Biochemist: The target is the Clp protease adapter protein ClpS: MSTLTVTPVLGSGVETRNQTLKPWKVIVLNDDFNTFEHVARCLLKYIPNLTPDRAWELTNQIHNEGRAIVWVGSLEQAELYHEQLKREGLTLAPLENT

The starting binder is an antibody Fv: VH: QVQLQESGPGLVKPSETLSLTCTVSGFYDPILEIHWVRQAPGKGLEWLGVINTREFKEYNTPFTSRLTISVDTSKNQFSLKLSSVTAADTAVYYCARVYDRAFDHWGQGTLVTVSS VL: EIVLTQSPDFQSVTPKEKVTITCRASQSVRNFLHWYQQKPDQSPKLLIKHASTLESGIPSRFSGSGSGTDFTLTINSLEAEDAATYYCQQLINNRSTFGQGTKLEIK

In silico complex, binder last:
Amino acid sequence: MSTLTVTPVLGSGVETRNQTLKPWKVIVLNDDFNTFEHVARCLLKYIPNLTPDRAWELTNQIHNEGRAIVWVGSLEQAELYHEQLKREGLTLAPLENT
Amino acid sequence: QVQLQESGPGLVKPSETLSLTCTVSGFYDPILEIHWVRQAPGKGLEWLGVINTREFKEYNTPFTSRLTISVDTSKNQFSLKLSSVTAADTAVYYCARVYDRAFDHWGQGTLVTVSS
Amino acid sequence: EIVLTQSPDFQSVTPKEKVTITCRASQSVRNFLHWYQQKPDQSPKLLIKHASTLESGIPSRFSGSGSGTDFTLTINSLEAEDAATYYCQQLINNRSTFGQGTKLEIK
């Protein structure tokens, strides 16, 4: 596997690449019902390798900027996290790989 | 296991500043958020405000000019200051932890009396 | 501001009877409505969260129902230890309010 030196940062499988991977983004949106505590706890619970400080940072970004990318990686994992967060009552953008 | 303890002076003179501390111990909560609530004698519960360890704050609207909530994360201590107090500010003051959107743990409360 | 109005303000009740307390919100709070019990000289204690979820360690005679603007706390077969003041509370978008409270006494 030697077509590109680009390595996906999050959640990629074994480097298998004749073409560039297009990582999928899990995006959480601001809404008028959830609290900082609930958003931060959900991110920490479901999104791997977050620290509490990073979960708070993402929560603050969602509040101040209206959205944050909370996971980037494979479609299968992105679909799982998207479903899990949606079930907790968070507001999610449609999955995208751009 | 979760323990919250309010502390501060029990008596404050009118026009002065009421200062309280809430100390959180006996547990690890990576997402710590503390709310302040008070209760005048014989009256209901009144929400005052919220703070988390990243210093996001919200105050109940009537208190925005007099209330300051702060945190010292190195000590897990949350502080409340209410300026220009009157007899109407006499109450038991509580701190509470939020978990899953509800106040699942409360301190025992501390009575503050505003009197000459 | 979201106003929570409880009914009744006060009720004197015979042991083993069913008690119903209502809470009405001035606008929708979805299911983000919680119930607390406060006995004299004690801190409030969480009973029900998210309208209907019984908190761990709370007796099953307590139940909650409702969504949106109309909520009910029910005590099936009241016991003497249930004499207390009950509060509903909402927490939406980092801001909270309480109902005015409902005091239950035992006849």
């Amino acid at each position: 596997m030697s077509t590109l030196t680009v390595t996906p940062v999050l959640g990629s499988g074994v480097e298998t690449r004749n073409q560039t991977l297009k990582p999928w983004k899990v995006i959480v949106l601001n809404d008028d019902f959830n609290t900082f505590e609930h958003v931060a706890r959900c991110l920490l619970k479901y999104i791997p390798n977050l620290t509490p400080d990073r979960a708070w940072e993402l929560t603050n970004q969602i509040h101040n900027e209206g959205r944050a990318i909370v996971w980037v990686g494979s479609l299968e994992q992105a679909e799982l996290y998207h479903e899990q967060l949606k079930r907790e009552g968070l507001t999610l953008a449609p999955l995208e790989n751009t | 296991q979760v323990q919250l303890q309010e502390s501060g002076p029990g008596l404050v003179k009118p026009s002065e500043t009421l200062s309280l501390t809430c100390t959180v111990s006996g547990f690890y909560d990576p997402i710590l958020e503390i709310h302040w609530v008070r209760q005048a004698p014989g009256k209901g519960l009144e929400w005052l405000g919220v703070i988390n360890t990243r210093e996001f704050k919200e105050y109940n609207t009537p208190f925005t000019s007099r209330l300051t909530i702060s945190v010292d994360t190195s000590k897990n201590q949350f502080s409340l200051k209410l300026s220009s107090v009157t007899a109407a500010d006499t109450a038991v003051y509580y701190c509470a932890r939020v978990y899953d959107r509800a106040f699942d743990h409360w301190g025992q409360g501390t009575l503050v009396t505003v009197s000459s | 501001e979201i106003v929570l109005t409880q009914s009744p303000d006060f009720q004197s009740v015979t042991p083993k009877e069913k008690v119903t307390i209502t809470c009405r919100a001035s606008q929708s709070v979805r299911n983000f409505l919680h119930w607390y019990q406060q006995k004299p000289d004690q801190s409030p204690k969480l009973l029900i969260k998210h309208a209907s979820t019984l908190e761990s360690g709370i007796p099953s005679r307590f139940s909650g129902s409702g969504s949106g603007t109309d909520f009910t706390l029910t005590i099936n077969s009241l016991e003497a230890e249930d004499a207390a003041t009950y509060y509903c509370q909402q927490l939406i978008n980092n801001r909270s309010t309480f109902g005015q409270g409902t005091k239950l006494e035992i006849k």

How does it sit?

Structural biologist: All structures and binding outcomes here are computed estimates, not measurements. With each chain numbered sequentially, the VH loops cover a helical surface including target Glu37, Arg41 and Trp56. VL meets the neighbouring stretch from target Asp32 to Phe36, mostly loop. Each round alters the template, the best design so far.

Biochemist: Does changing VH Arg101 to Gln retain, exceed or fall short of the starting binding?

Structural biologist: It is predicted to fall far short. In CDR-H3, the arginine lies against target His38 and hydrogen-bonds to Asn34, His38 and the Glu88 backbone, while its own backbone bonds to target Glu37. Glutamine yields no reliable pose, so its contacts are unknown.

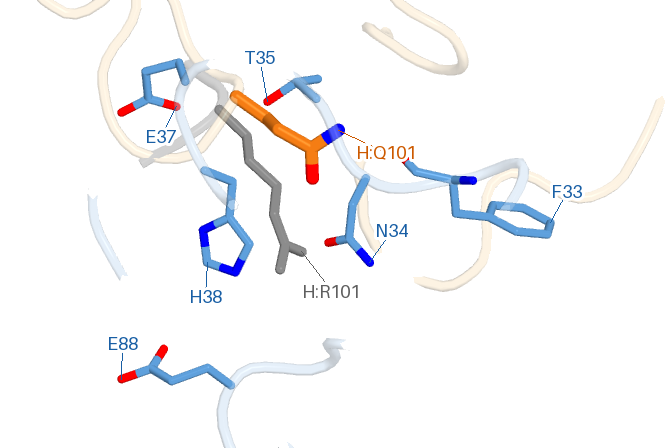
VH Arg101 to Gln on the template's pose, with the old side chain gray, the new one orange, and target residues including Asn34 and His38 blue. The close-ups each come from a single predicted structure, whose polar contacts are dashed; some don't hold up in repeat predictions, and the text doesn't count them.

Biochemist: How does VH Arg101 to Asn affect the bound state?

Structural biologist: The modelled bound state is greatly destabilised, and the antibody cannot be placed with confidence. Both amides can form hydrogen bonds, so that ability alone seems insufficient beside target Asn34 and His38.

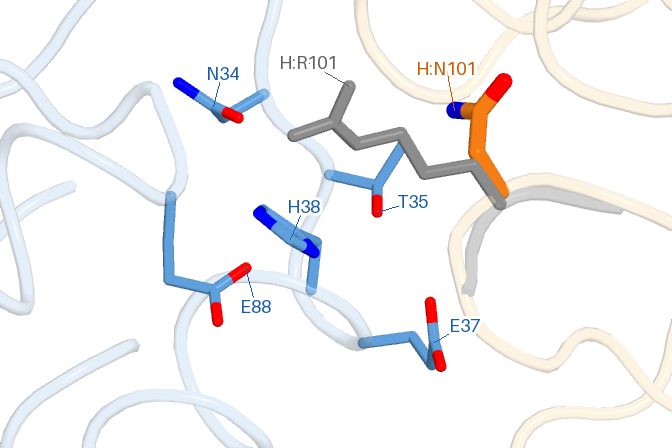
VH Arg101 to Asn on the template's pose, near target Asn34, His38 and Glu88.

Biochemist: Which way does binding move with VH Arg101 to Tyr?

Structural biologist: Sharply downward in the prediction, again without a trustworthy pose. A ring could in principle lie against target His38, but tyrosine's may be too bulky here. Arginine stays.

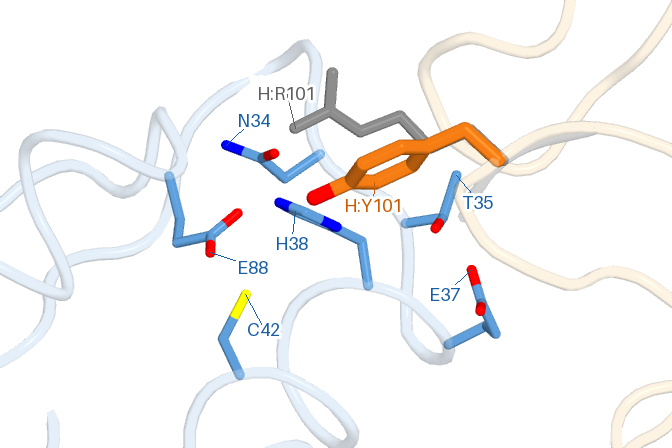
VH Arg101 to Tyr on the template's pose, near target Asn34, Glu37 and His38.

Biochemist: Is the VH Arg54 to Ser variant worse at binding than the template?

Structural biologist: No, it is predicted to be better. This CDR-H2 arginine touches target Trp56 and hydrogen-bonds to the target Asp53 backbone. Serine keeps only the tryptophan contact, but neighbouring VH Thr53 gains a hydrogen bond to that same residue. Although VL Asn94 loses its packing against target Phe36, the smaller side chain may let CDR-H2 settle more comfortably. Serine enters the template.

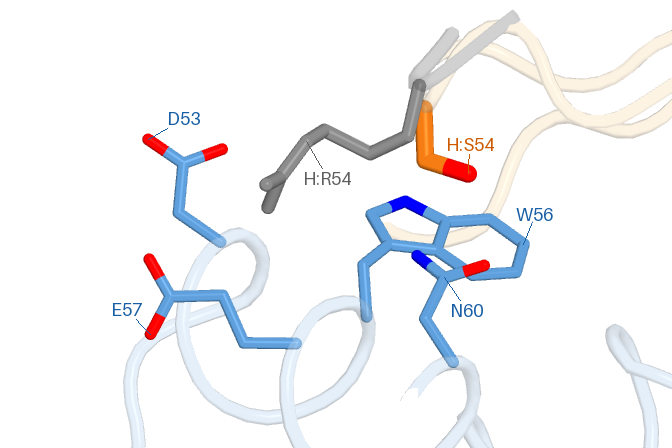
VH Arg54 to Ser, with target Asp53, Trp56 and Asn60.

Biochemist: Would VH Glu33 to His make the antibody bind any differently?

Structural biologist: Yes, far more weakly, by prediction. The CDR-H1 glutamate rests against target Glu37 and hydrogen-bonds to its backbone. Histidine gives no dependable pose; perhaps its ring cannot reproduce the geometry of that bond.

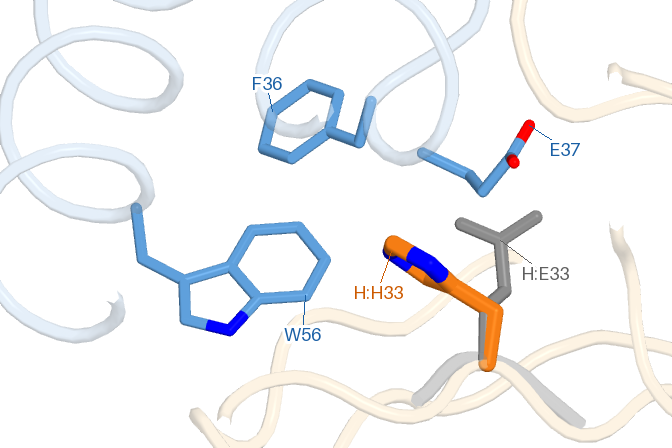
VH Glu33 to His on the template's pose, near target Phe36, Glu37 and Trp56.

Biochemist: Does VL Asn94 to Phe match, exceed or fall short of the template?

Structural biologist: Its computed binding falls far short. This CDR-L3 asparagine touches target Thr35 and hydrogen-bonds to the target Phe36 backbone. No convincing pose emerges with phenylalanine, which adds bulk and has no polar group for that bond.

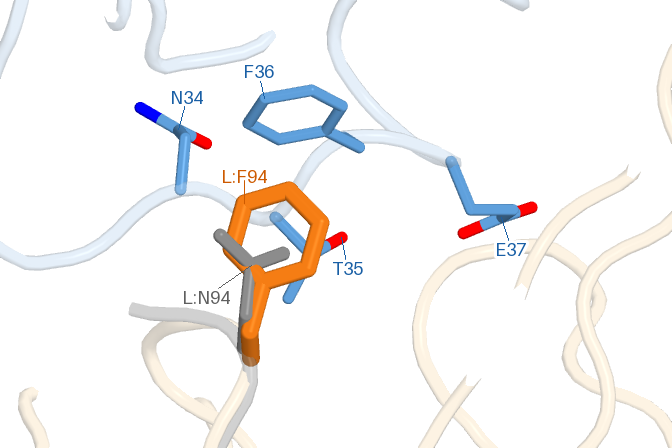
VL Asn94 to Phe on the template's pose, near target Thr35 and Phe36.

Biochemist: What does VL Asn93 to Ser do to the bound state?

Structural biologist: It is predicted to destabilise it. Asparagine sits against target Asp32 and pairs backbone to backbone with target Phe33, whereas serine only grazes that loop. VH Ser54 gains a hydrogen bond to target Asn60 and other contacts shift, but VL Phe32 loses target Phe33. A looser hold on the loop may be the cost, and asparagine stays.

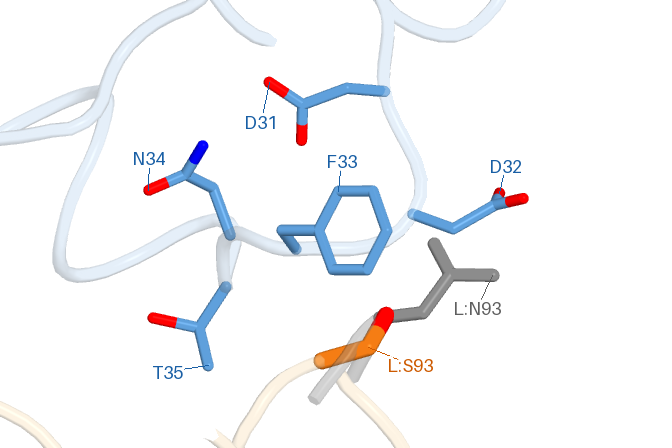
VL Asn93 to Ser, with the target loop from Asp31 to Thr35.

Biochemist: In which direction does VH Asn52 to Asp take binding?

Structural biologist: Steeply downward in the model. The CDR-H2 asparagine lies against target Trp56. Aspartate instead forms a salt bridge with target Arg41, in a different binding pose. As the two side chains are similar in shape, charge seems unwelcome in the original spot.

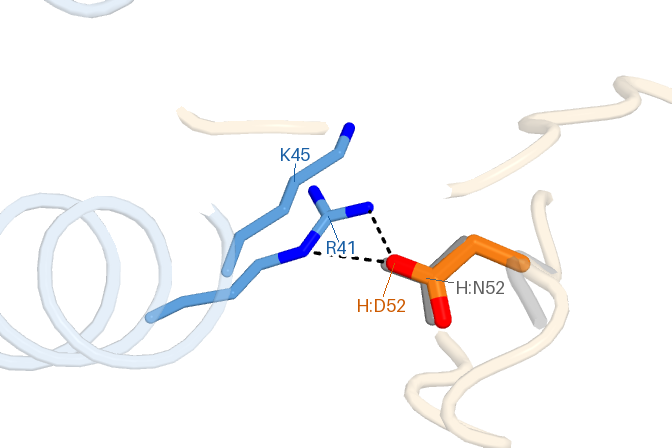
VH Asn52 to Asp, with the earlier binder laid onto the new pose, near target Arg41 and Lys45.

Biochemist: Does the VH Phe56 to Met variant bind worse than the template?

Structural biologist: No, it is expected to bind better. In the template, this CDR-H2 phenylalanine contacts target Phe36 and His63. Methionine keeps the former and trades the latter for target Trp56, Thr59 and Asn60, while VL Asn94 regains its packing against target Phe36. A flexible hydrophobic chain probably follows this helical surface better than a rigid ring. Methionine is carried forward.

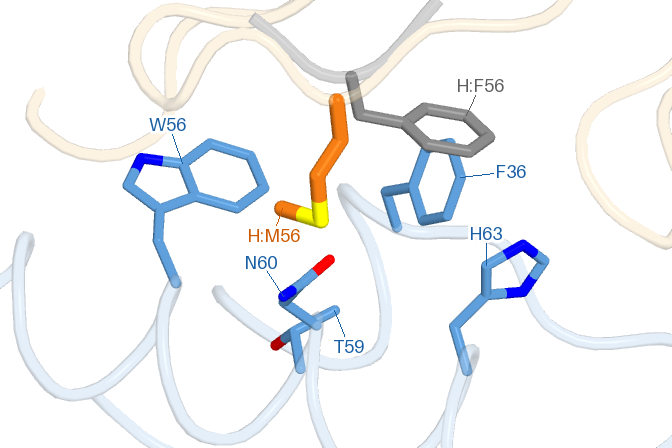
VH Phe56 to Met, with target Phe36, Trp56, Thr59, Asn60 and His63.

Biochemist: Would binding differ with VH Asn52 to Leu?

Structural biologist: Yes, it is modelled as much weaker. Leucine keeps target Trp56 and adds target Phe36, but VH Glu33 now sits close to the like charge of target Glu37. VH Arg101 loses its backbone bond to that glutamate, and VH Pro30 and VH Met56 lose some packing. Taken with aspartate, this suggests a need for a compact, neutral, polar residue.

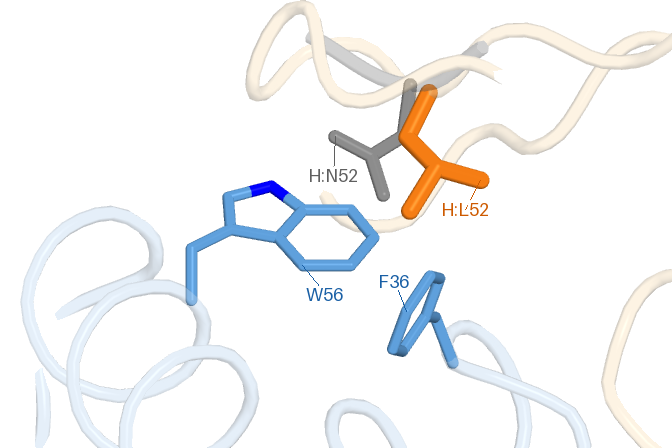
VH Asn52 to Leu, with target Phe36 and Trp56.

Biochemist: Does VL Ile92 to Met retain, exceed or fall below the template's binding?

Structural biologist: It is predicted to retain it. Both side chains lean on target Phe33 from CDR-L3, apparently offering comparable hydrophobic surface. The template keeps isoleucine.

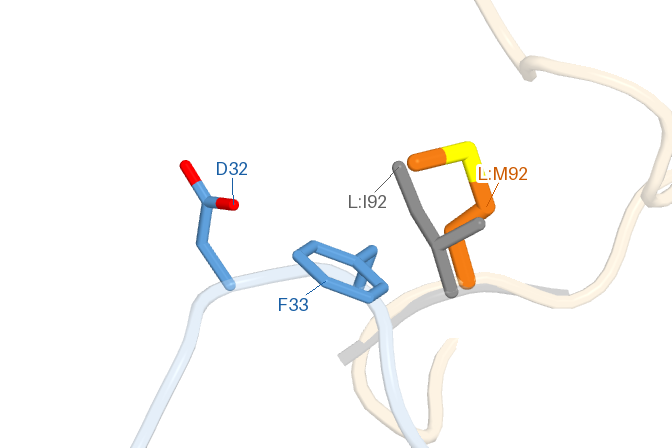
VL Ile92 to Met, with target Asp32 and Phe33.

Biochemist: With VH Met56 now present, how does VL Asn94 to Phe affect the bound state?

Structural biologist: The computed bound state is again severely destabilised. Asparagine here touches target Thr35 and Phe36 and bonds to the latter's backbone, while the phenylalanine variant still has no credible placement.

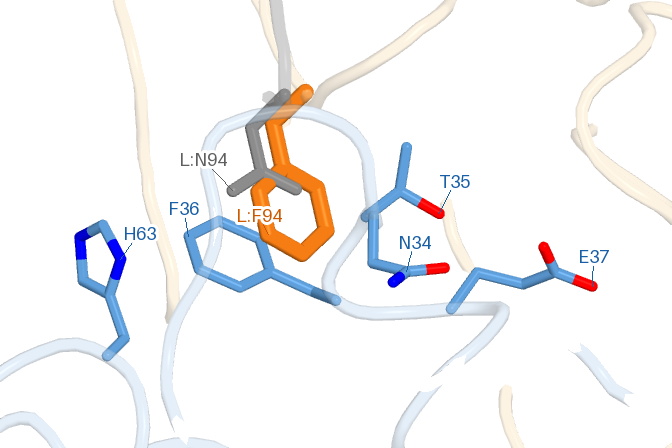
VL Asn94 to Phe on the current template's pose, near target Thr35, Phe36 and His63.

Biochemist: Where does binding go with VH Ala102 to Ser?

Structural biologist: Nowhere; the prediction stays about flat. Neither residue makes a lasting target contact from this CDR-H3 position. VH Arg101 loses its hydrogen bond to target His38, apparently at little cost. Alanine remains.

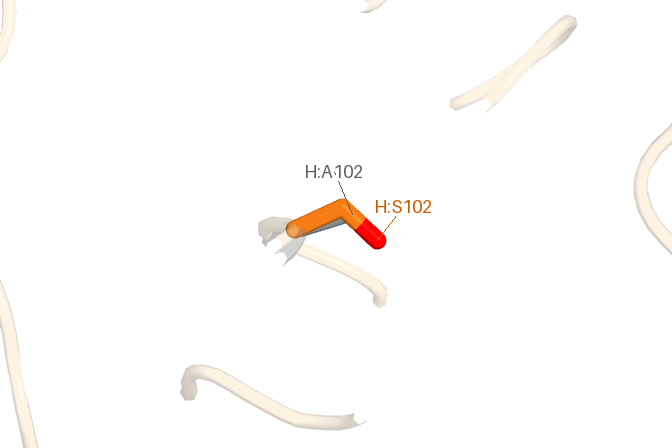
VH Ala102 to Ser, with no target residue close enough to draw.

Biochemist: Is the VH Arg101 to His variant a worse binder than the template?

Structural biologist: No, it is predicted to be about equivalent. Histidine gives up arginine's hydrogen bonds to target Asn34, Glu37 and His38, and nestles against target Thr35 and His38. A long, charged side chain therefore seems dispensable. The compact ring may compensate through fit, though the contacts don't establish why glutamine, asparagine and tyrosine fare so differently. Arginine is kept.

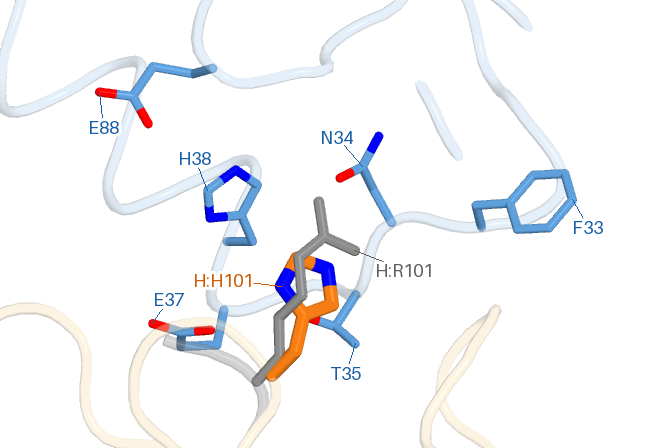
VH Arg101 to His, with target Asn34, Thr35, Glu37 and His38.

Biochemist: Does VL Phe32 to Tyr equal, exceed or fall short of the template?

Structural biologist: Its predicted binding exceeds the template's, so tyrosine is adopted. Both rings sit against target Phe33 from CDR-L1. The added hydroxyl makes no evident new bond, so the contacts leave the gain unexplained.

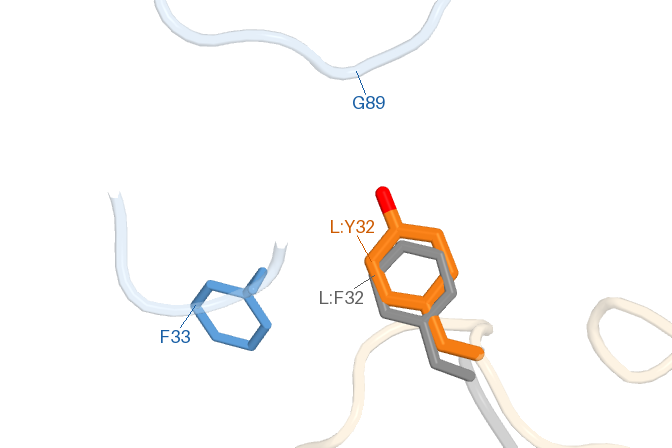
VL Phe32 to Tyr, with target Phe33 and Gly89.

Biochemist: How would you characterise the bound state after VL Asn94 to Leu?

Structural biologist: Strongly destabilised in the model. Leucine still touches target Thr35 and Phe36 but lacks the bond to the backbone. VL Ile92 gains a backbone bond to target Asn34, yet VL Tyr32 loses its packing and VL Asn93 its backbone bond with target Phe33, and VH Met56 loses target Trp56. The asparagine's bond may keep these contacts aligned.

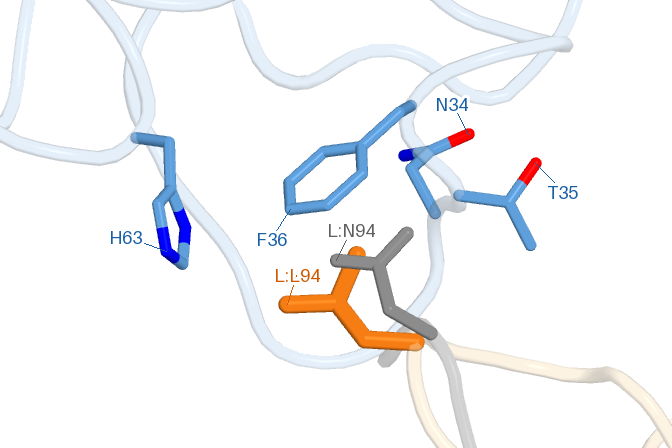
VL Asn94 to Leu, with target Asn34, Thr35 and Phe36.

Biochemist: Would VH Ile31 to Leu leave the antibody binding any differently?

Structural biologist: No, essentially no difference is predicted. From CDR-H1, both isomers contact target Ala40, Arg41, Leu44 and Trp56, and their backbone bonds to that arginine. Leucine exchanges target Glu37 for Pro52, and VH Pro30 loses target Leu44. This largely hydrophobic patch seems to accept either shape. Isoleucine stays.

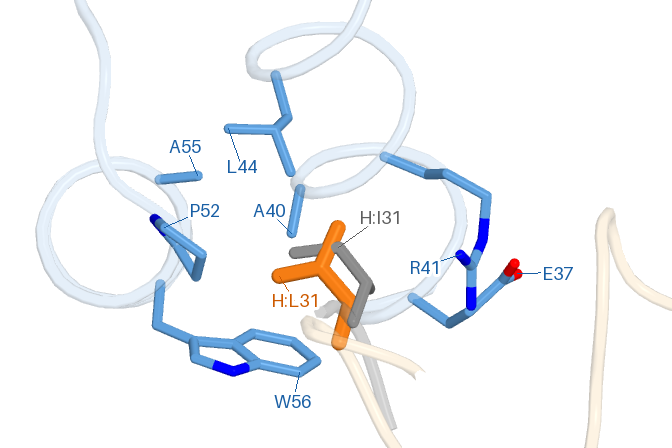
VH Ile31 to Leu, with target Ala40, Arg41, Leu44, Pro52 and Trp56.

Biochemist: Which way does VL Asn94 to Gly move binding?

Structural biologist: Far downward, as computed. Glycine only brushes target Asn34, Thr35 and Phe36, and a bond gained between VH Arg101 and the target Glu88 backbone does not compensate. Bulk alone cannot explain this position: phenylalanine, leucine and glycine all lack asparagine's hydrogen-bonding side chain, the likely common cause.

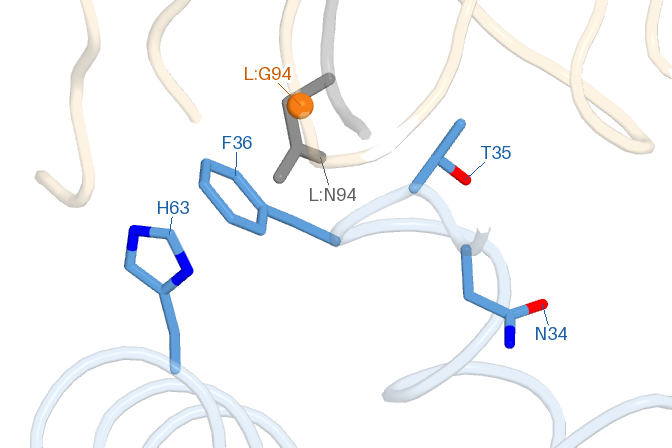
VL Asn94 to Gly, with target Asn34, Thr35 and Phe36.

Biochemist: Which design ranks highest overall?

Structural biologist: The one combining VH Arg54 to Ser, VH Phe56 to Met and VL Phe32 to Tyr. It is predicted to bind far better than the start, with a confidently modelled interface. Its sequence is: VH: QVQLQESGPGLVKPSETLSLTCTVSGFYDPILEIHWVRQAPGKGLEWLGVINTSEMKEYNTPFTSRLTISVDTSKNQFSLKLSSVTAADTAVYYCARVYDRAFDHWGQGTLVTVSS VL: EIVLTQSPDFQSVTPKEKVTITCRASQSVRNYLHWYQQKPDQSPKLLIKHASTLESGIPSRFSGSGSGTDFTLTINSLEAEDAATYYCQQLINNRSTFGQGTKLEIK

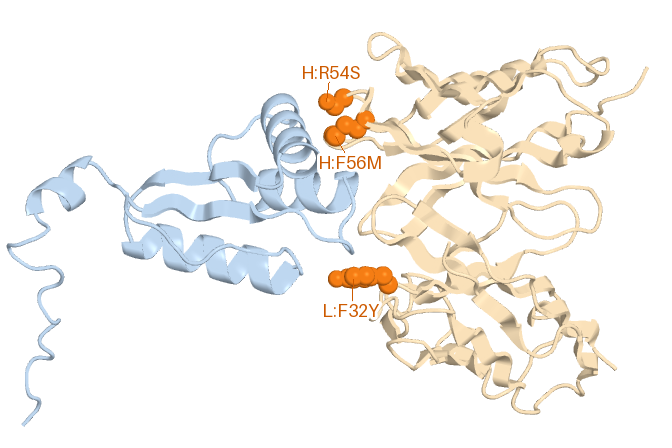
The whole final complex, with the target pale blue, the binder pale orange and side chains that differ from the start as orange spheres.

Biochemist: What does this target want from a binder?

Structural biologist: On the helices, the predictions favor isoleucine or leucine at VH 31, a small serine at VH 54 and a flexible methionine at VH 56, all around target Trp56. VH Asp29 forms a salt bridge with target Arg41, though no round tests it. Against target Phe33, they favor tyrosine over phenylalanine at VL 32 and accept isoleucine or methionine at VL 92.

The polar positions look more exacting. The predictions favor VH Glu33 and VL Asn94 for bonding to the target backbone, VL Asn93 along the loop, neutral VH Asn52, and arginine or histidine at VH 101. They argue against histidine at VH 33, aspartate or leucine at VH 52, amides or tyrosine at VH 101, serine at VL 93, and glycine or hydrophobic replacements at VL 94.